Engineer: A phenylalanine, the only one at the site, sits among the helices of our target, a bacterial CBS domain-containing protein. The binder is a 94-residue minibinder.

Target sequence: MKKVKDHLNEQRYWDIFTITETASLFDAAKLMHKNKIGALMISKGDVAKLSKSSIVGILTERDIVYALSAGPEAIGEKKVSDFMTKKLIFTCPDTSNDDAKKLMLENQIRHLPVFSDEHLVGIISMRDVFNS

Starting design: GEEEEAREIVERIMSGDEEFREAMEAVVEAGESGSREAIRRAARLVREQEDIADVFYVLAQGLYARRDGDPEAARVFRLIARLFRRRMEEERRQ

Predicted complex (target, then binder):
Amino acid sequence: MKKVKDHLNEQRYWDIFTITETASLFDAAKLMHKNKIGALMISKGDVAKLSKSSIVGILTERDIVYALSAGPEAIGEKKVSDFMTKKLIFTCPDTSNDDAKKLMLENQIRHLPVFSDEHLVGIISMRDVFNS
Amino acid sequence: GEEEEAREIVERIMSGDEEFREAMEAVVEAGESGSREAIRRAARLVREQEDIADVFYVLAQGLYARRDGDPEAARVFRLIARLFRRRMEEERRQ
Repeated sequence: MKKVKDHLNEQRYWDIFTITETASLFDAAKLMHKNKIGALMISKGDVAKLSKSSIVGILTERDIVYALSAGPEAIGEKKVSDFMTKKLIFTCPDTSNDDAKKLMLENQIRHLPVFSDEHLVGIISMRDVFNS
Repeated sequence: GEEEEAREIVERIMSGDEEFREAMEAVVEAGESGSREAIRRAARLVREQEDIADVFYVLAQGLYARRDGDPEAARVFRLIARLFRRRMEEERRQ
């Protein structure tokens, strides 16, 4: 049976998947496009390690679509913190694929941050767990 | 370079269905005009699509070039818009 950690083996260093809360939505969109990812973890400023205490939210490409619909012209000036989701639902590397699927469906989310103890070690997507 | 990037993006757009390609026409128009109405219309159309990473890239390049005068963003956007229009015109001729 596959586990969440089986999807993490191909992921890059975590500074690629994070951005600060003061960054612009334009910068977030560029990072998502460059790395072919649909979600970013949002940090308080420049922190030395990526932990539950330094991660303040998640931003997805769907959040950016919503921002454009609601107030369209500030993509270069509005901040990630203005549109990010602050309440995190997360999992751990030993979680089974089936349990990760259930968690995503129950909470109507398509991206699930993965923490090993207090440290962010990855983000998995619905595509990752449903297509494997 | 920029031209190869633009070509790859347009090829991905053209491989989509007619509904996606029509949404991308609205995205290009929004990036060219920068108007609030055009951007809202484009965002509405793309909300129903599954593969939106390229959508955001194209829209952001157009809006960023307009707002901040970034010459690289402007070149990339114009290349995408030109290639996409040519490919849509060819498609409609068939």

What kind of evidence do we have?

Analyst: Every structure and every change in binding here is a computed prediction, with nothing measured. Each variant is compared with the running best, initially the starting design, which has no reliable placement on the target.

Engineer: What does the binder substitution p.Leu63Tyr do in helix 4?

Analyst: It is predicted to be neutral and is not kept. The tyrosine lies against target Pro72 and Glu73, but those contacts bring no advantage.

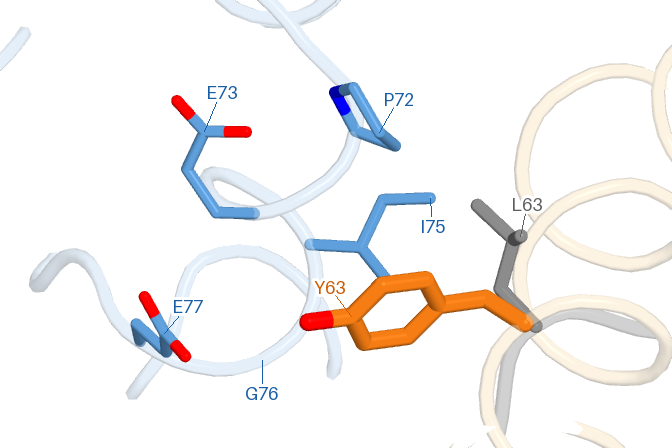
The p.Leu63Tyr substitution, old side chain in gray and new in orange, with target Pro72, Glu73 and Ile75 among the residues in blue. In every panel, a dashed line is a polar contact in that particular model; the description keeps to bonds found in a majority of the models.

Engineer: And p.Leu63Arg together with p.Tyr64Val?

Analyst: The pair ranks worse, so the start remains the running best. Neither design docks convincingly, which leaves no contacts to explain the drop, and the two helix 4 substitutions cannot be judged separately.

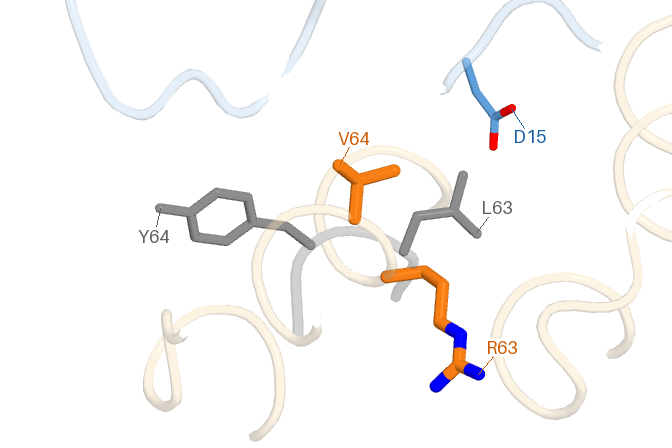
The p.Leu63Arg and p.Tyr64Val substitutions with target Asp15, the old binder laid onto the new pose.

Engineer: How does p.Ile52Asn fare, at the beginning of helix 4?

Analyst: It is predicted to be deleterious and is dropped. A branched hydrocarbon becomes a polar amide, which may cost nonpolar packing, though the placement is uncertain both before and after.

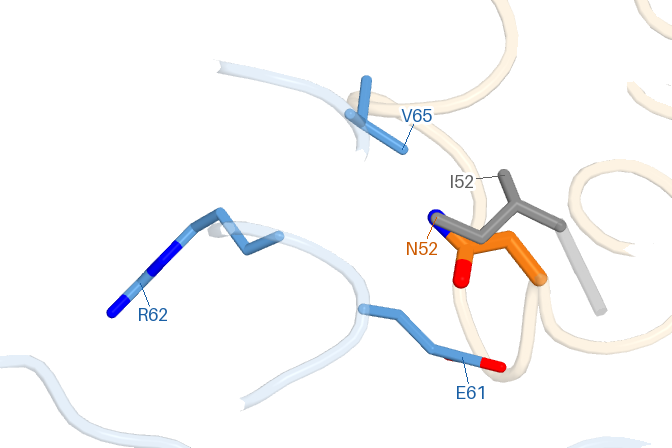
The p.Ile52Asn substitution with target Glu61, Arg62 and Val65.

Engineer: What about p.Arg36Leu in helix 3?

Analyst: It ranks level with the start, which stays. The leucine only grazes the target from Leu68 to Gly71, apparently too lightly for its hydrophobic surface to matter.

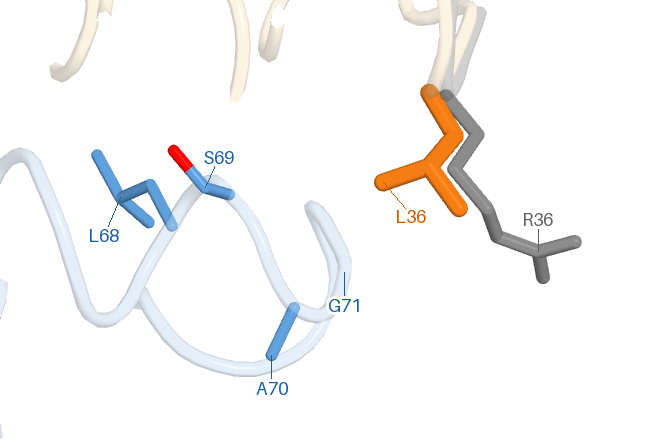
The p.Arg36Leu substitution with target Leu68, Ser69, Ala70 and Gly71, the old binder laid onto the new pose.

Engineer: What happens with p.Ala53Ser in helix 4?

Analyst: It ranks far better and becomes the running best. The binder now has a defined pose, in which Ser53 hydrogen-bonds to target Glu61. Serine adds just a hydroxyl to alanine, and giving the carboxylate a donor with so little extra bulk plausibly fixes the helix in place.

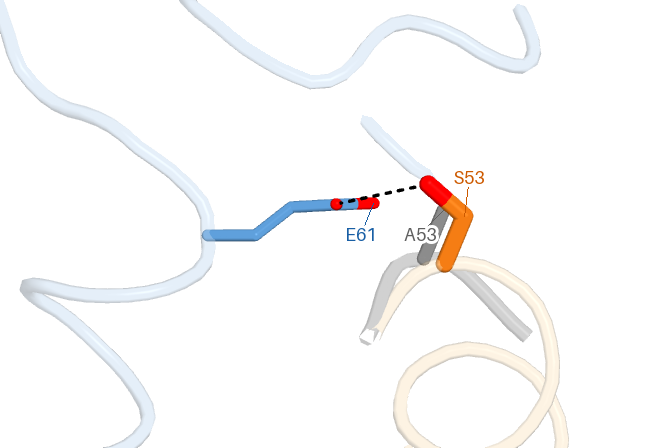
The p.Ala53Ser substitution with target Glu61, the old binder laid onto the new pose.

Engineer: With that serine in place, what does p.Phe56Leu do a turn further along?

Analyst: It is predicted to be beneficial and is carried forward. The phenylalanine rests against target Glu61, Ile64 and Val65, while the leucine keeps Glu61 and Ile64 in a shifted pose. Binder Ile9 now meets target His33, binder Asp54 hydrogen-bonds to that histidine, and binder Arg36 bonds to the backbone of target Ala70. In exchange, binder Glu5 loses its salt bridge to target Lys36, and binder Arg36 and Arg40 leave target Pro72. The smaller side chain may let the whole binder settle more comfortably.

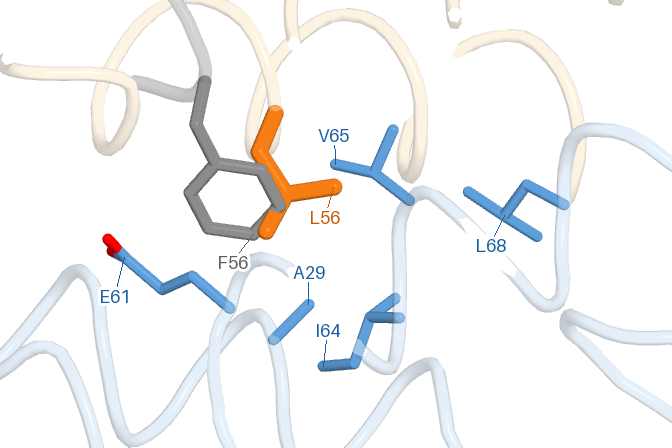
The p.Phe56Leu substitution with target Ala29, Glu61, Ile64, Val65 and Leu68.

Engineer: How does p.Tyr64Leu compare?

Analyst: The ranking is essentially unchanged, so the tyrosine stays. It touches target Phe26, Ile75 and Gly76, whereas leucine reaches only Phe26, and elsewhere binder Arg12 picks up target Lys36. The ring's extra reach seems dispensable.

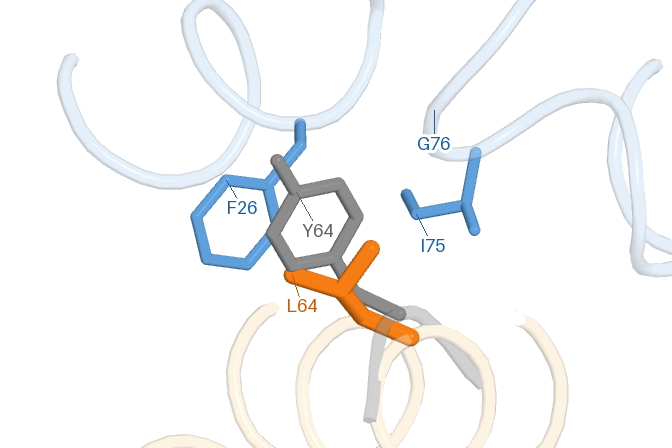
The p.Tyr64Leu substitution with target Phe26, Ile75 and Gly76.

Engineer: Back at binder position 52, what comes of p.Ile52Asp?

Analyst: This round ranks worse and is set aside. Isoleucine nestles against target Glu61 and Arg62, while aspartate offers only a backbone hydrogen bond to Glu61. Binder Ser53 gains contact with target His33, but binder Gln49 loses its backbone bond to target Arg62, and binder Asp51 ends up near the like-charged Glu61. Repulsion may contribute, although uncharged asparagine also ranks worse here, so lost hydrophobic packing is the likelier common cause.

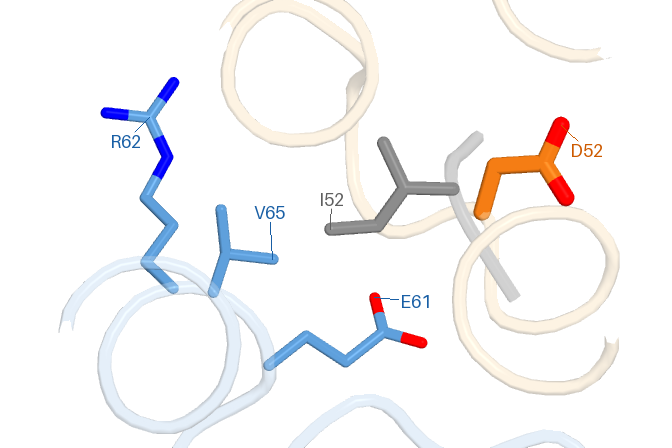
The p.Ile52Asp substitution with target Glu61, Arg62 and Val65.

Engineer: What about p.Ala43Ile in helix 3 combined with p.Tyr64Glu in helix 4?

Analyst: Together they rank better, and both join the running best. At binder position 43, alanine touches target Ser69, and the larger isoleucine also reaches Leu68, a natural hydrophobic partner. Binder Glu64 keeps target Phe26 but gives up Ile75 and Gly76. Binder Arg36 loses its bond to target Ala70 and its salt bridge to target Glu73. The added packing could explain the gain, but neither substitution appears alone, so the credit belongs to the pair.

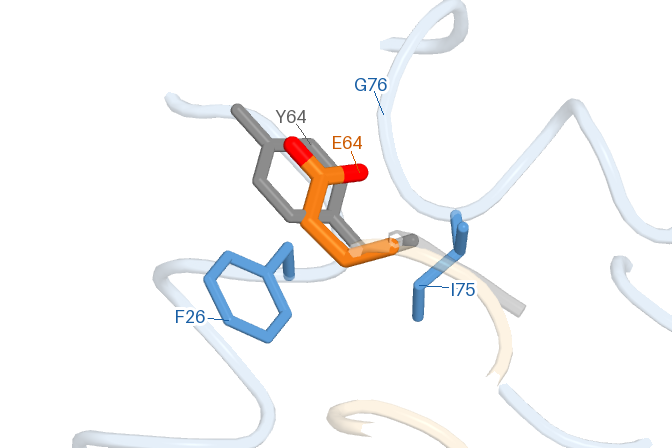
The p.Tyr64Glu substitution with target Phe26, Ile75 and Gly76.

Engineer: What is the prediction for p.Tyr57Arg in helix 4?

Analyst: Strongly deleterious, so it is rejected. The tyrosine lies against target Lys30 and His33, and with arginine the binder has no dependable pose. An aromatic ring suits the lysine's hydrocarbon stem and the histidine ring, whereas a positive charge probably sits poorly beside that lysine.

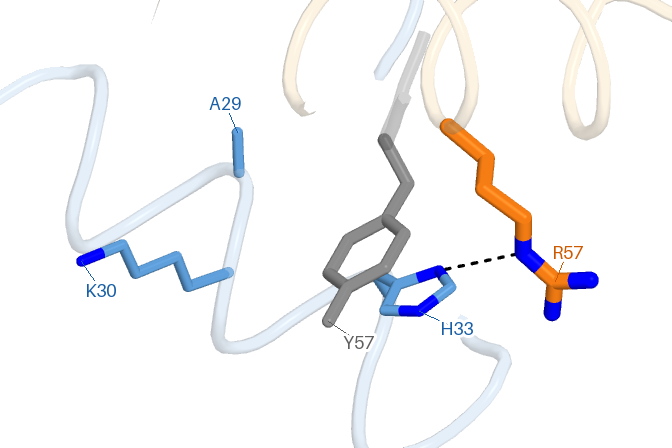
The p.Tyr57Arg substitution with target Ala29, Lys30 and His33.

Engineer: And p.Asp54Pro, in the same helix?

Analyst: It ranks about the same, and aspartate is retained. The hydrogen bond to target His33 disappears and proline makes no lasting contact, so that bond looks optional. Proline is often tolerated in a helix's first turn, which may be why it costs so little.

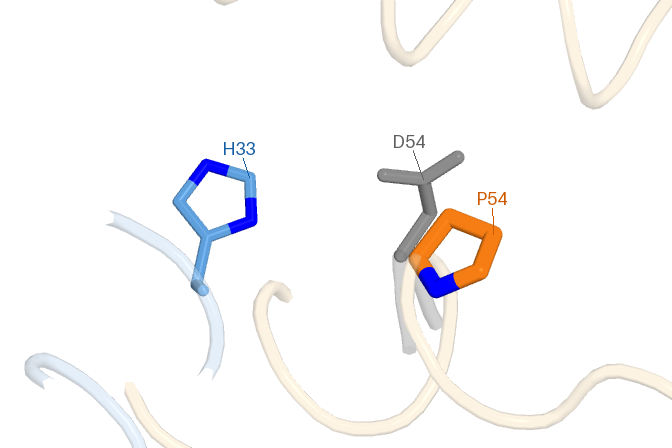
The p.Asp54Pro substitution with target His33.

Engineer: In the loop before that helix, what does p.Glu50Leu do?

Analyst: It ranks far worse and is discarded. Binder Glu50 makes a backbone hydrogen bond to target Arg62, and the leucine variant cannot be placed reliably. Leucine has the same backbone atoms, so that contact alone does not explain the result. The glutamate may support the loop's shape or complement the arginine's charge.

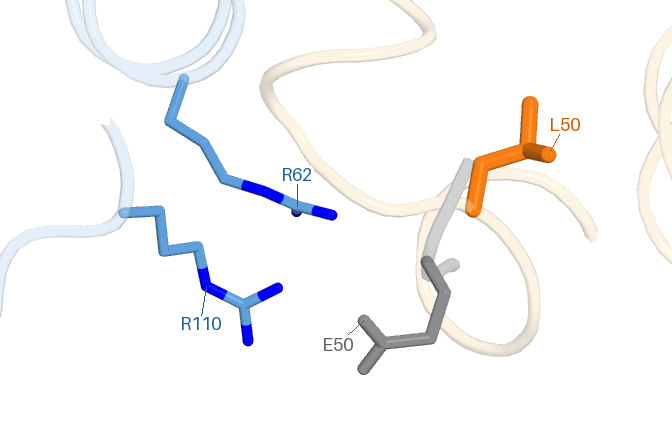
The p.Glu50Leu substitution with target Arg62 and Arg110, the variant laid onto the earlier design's pose.

Engineer: How about p.Ile39Val in helix 3?

Analyst: The prediction is neutral, leaving the running best as it is. Both side chains touch target Pro72, so the shorter one seems sufficient. Binder Arg36 regains its contacts with target Ala70, Pro72 and Glu73 without lifting the rank, which suggests they count for little.

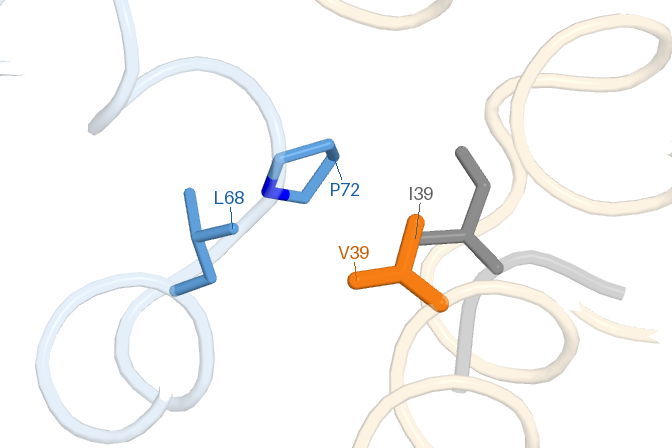
The p.Ile39Val substitution with target Leu68 and Pro72.

Engineer: What follows from p.Gln49Leu in the loop?

Analyst: It is predicted to be strongly deleterious, and glutamine stays. Binder Gln49 has a backbone hydrogen bond to target Arg62, while with leucine the docking becomes uncertain. Again no side-chain contact accounts for the drop, but a hydrophobic residue might favor a different loop conformation.

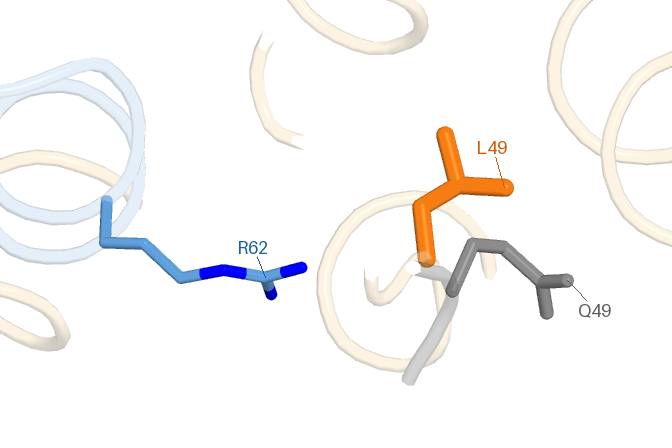
The p.Gln49Leu substitution with target Arg62, the variant laid onto the earlier design's pose.

Engineer: And p.Glu50Trp with p.Leu56Trp?

Analyst: That combination ranks far worse and is not taken up. In the running best, binder Glu50 bonds through its backbone to target Arg62, and binder Leu56 fits against target Glu61, Ile64 and, in this design, Val65. With the tryptophans no trustworthy pose remains. Earlier rounds make both a disturbed loop and crowding at position 56 plausible, and this one cannot separate them.

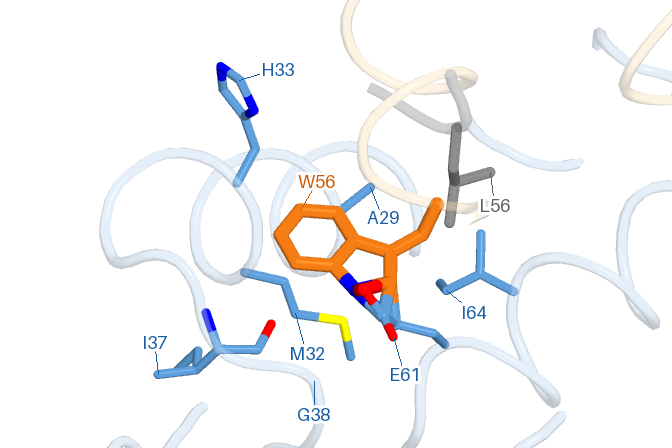
The p.Leu56Trp substitution with target residues including Ala29, His33, Glu61 and Ile64.

Engineer: What does p.Arg47Lys do in helix 3?

Analyst: It comes out neutral in the prediction, so arginine remains. Lysine preserves the backbone hydrogen bond to target Arg62, the packing against Val65 and the hydrogen bond to Ser69. Either long stem with a positive, hydrogen-donating tip appears to serve.

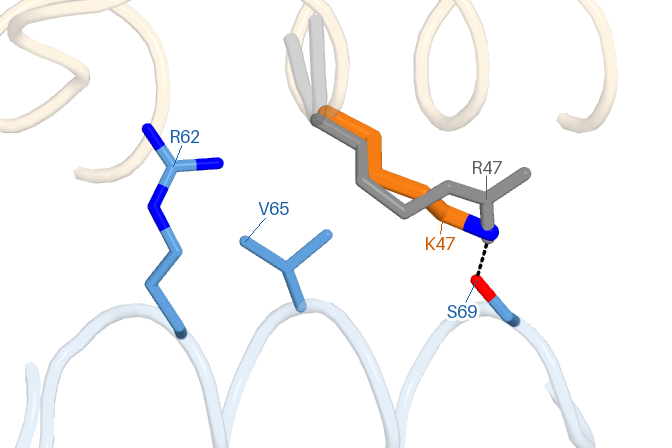
The p.Arg47Lys substitution with target Arg62, Val65 and Ser69.

Engineer: How do p.Ile43Glu and p.Leu63Lys fare together?

Analyst: They rank far worse, and neither is kept. Binder Ile43 covers target Leu68 and Ser69, and binder Leu63 covers target Leu68 and Pro72, but the variant has no well-defined placement. Burying charges on this largely nonpolar patch is probably costly, though either substitution could be responsible.

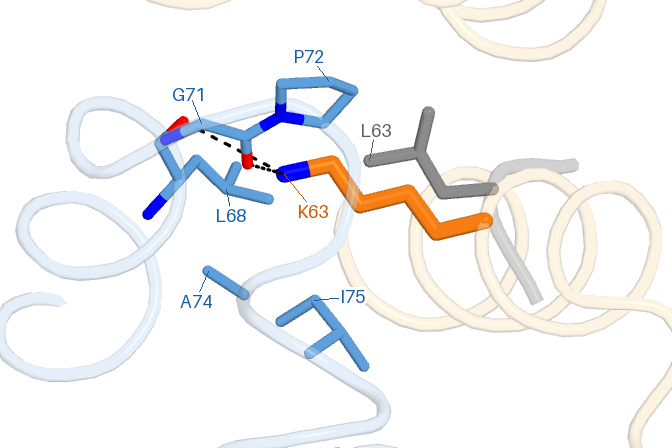
The p.Leu63Lys substitution with target residues including Leu68, Pro72 and Ile75.

Engineer: Which design is best overall?

Analyst: The one carrying p.Ala43Ile, p.Ala53Ser, p.Phe56Leu and p.Tyr64Glu. It ranks far better than the start and has a confidently predicted interface.

Its sequence: GEEEEAREIVERIMSGDEEFREAMEAVVEAGESGSREAIRRAIRLVREQEDISDVLYVLAQGLEARRDGDPEAARVFRLIARLFRRRMEEERRQ

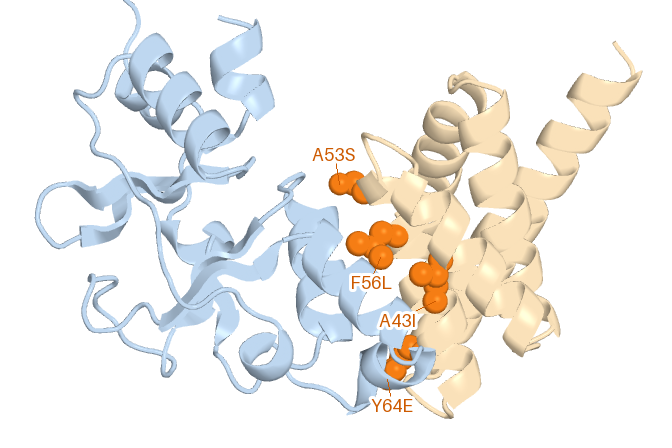
The whole final complex, with the target pale blue, the binder pale orange and the side chains that differ from the start as orange spheres.

Engineer: So what does this target want from a binder?

Analyst: The predictions favor an interface built from binder helices 3 and 4 and the loop between them. Around target Glu61, they favor a small hydrogen-bond donor at binder position 53, flanked by hydrophobic Ile52 and by leucine over phenylalanine at 56. They also favor aromatic Tyr57 against target Lys30 and His33, and polar Gln49 and Glu50 in the loop whose backbone meets target Arg62. Nonpolar residues at binder positions 43 and 63 appear to suit target Leu68, though that evidence comes from paired substitutions.

There is latitude at binder positions 36, 39, 47, 54 and 64, at least for the replacements tried singly. The predictions argue against asparagine or aspartate at 52, leucine at 49 or 50, arginine at 57, tryptophans at both 50 and 56, and charges at both 43 and 63.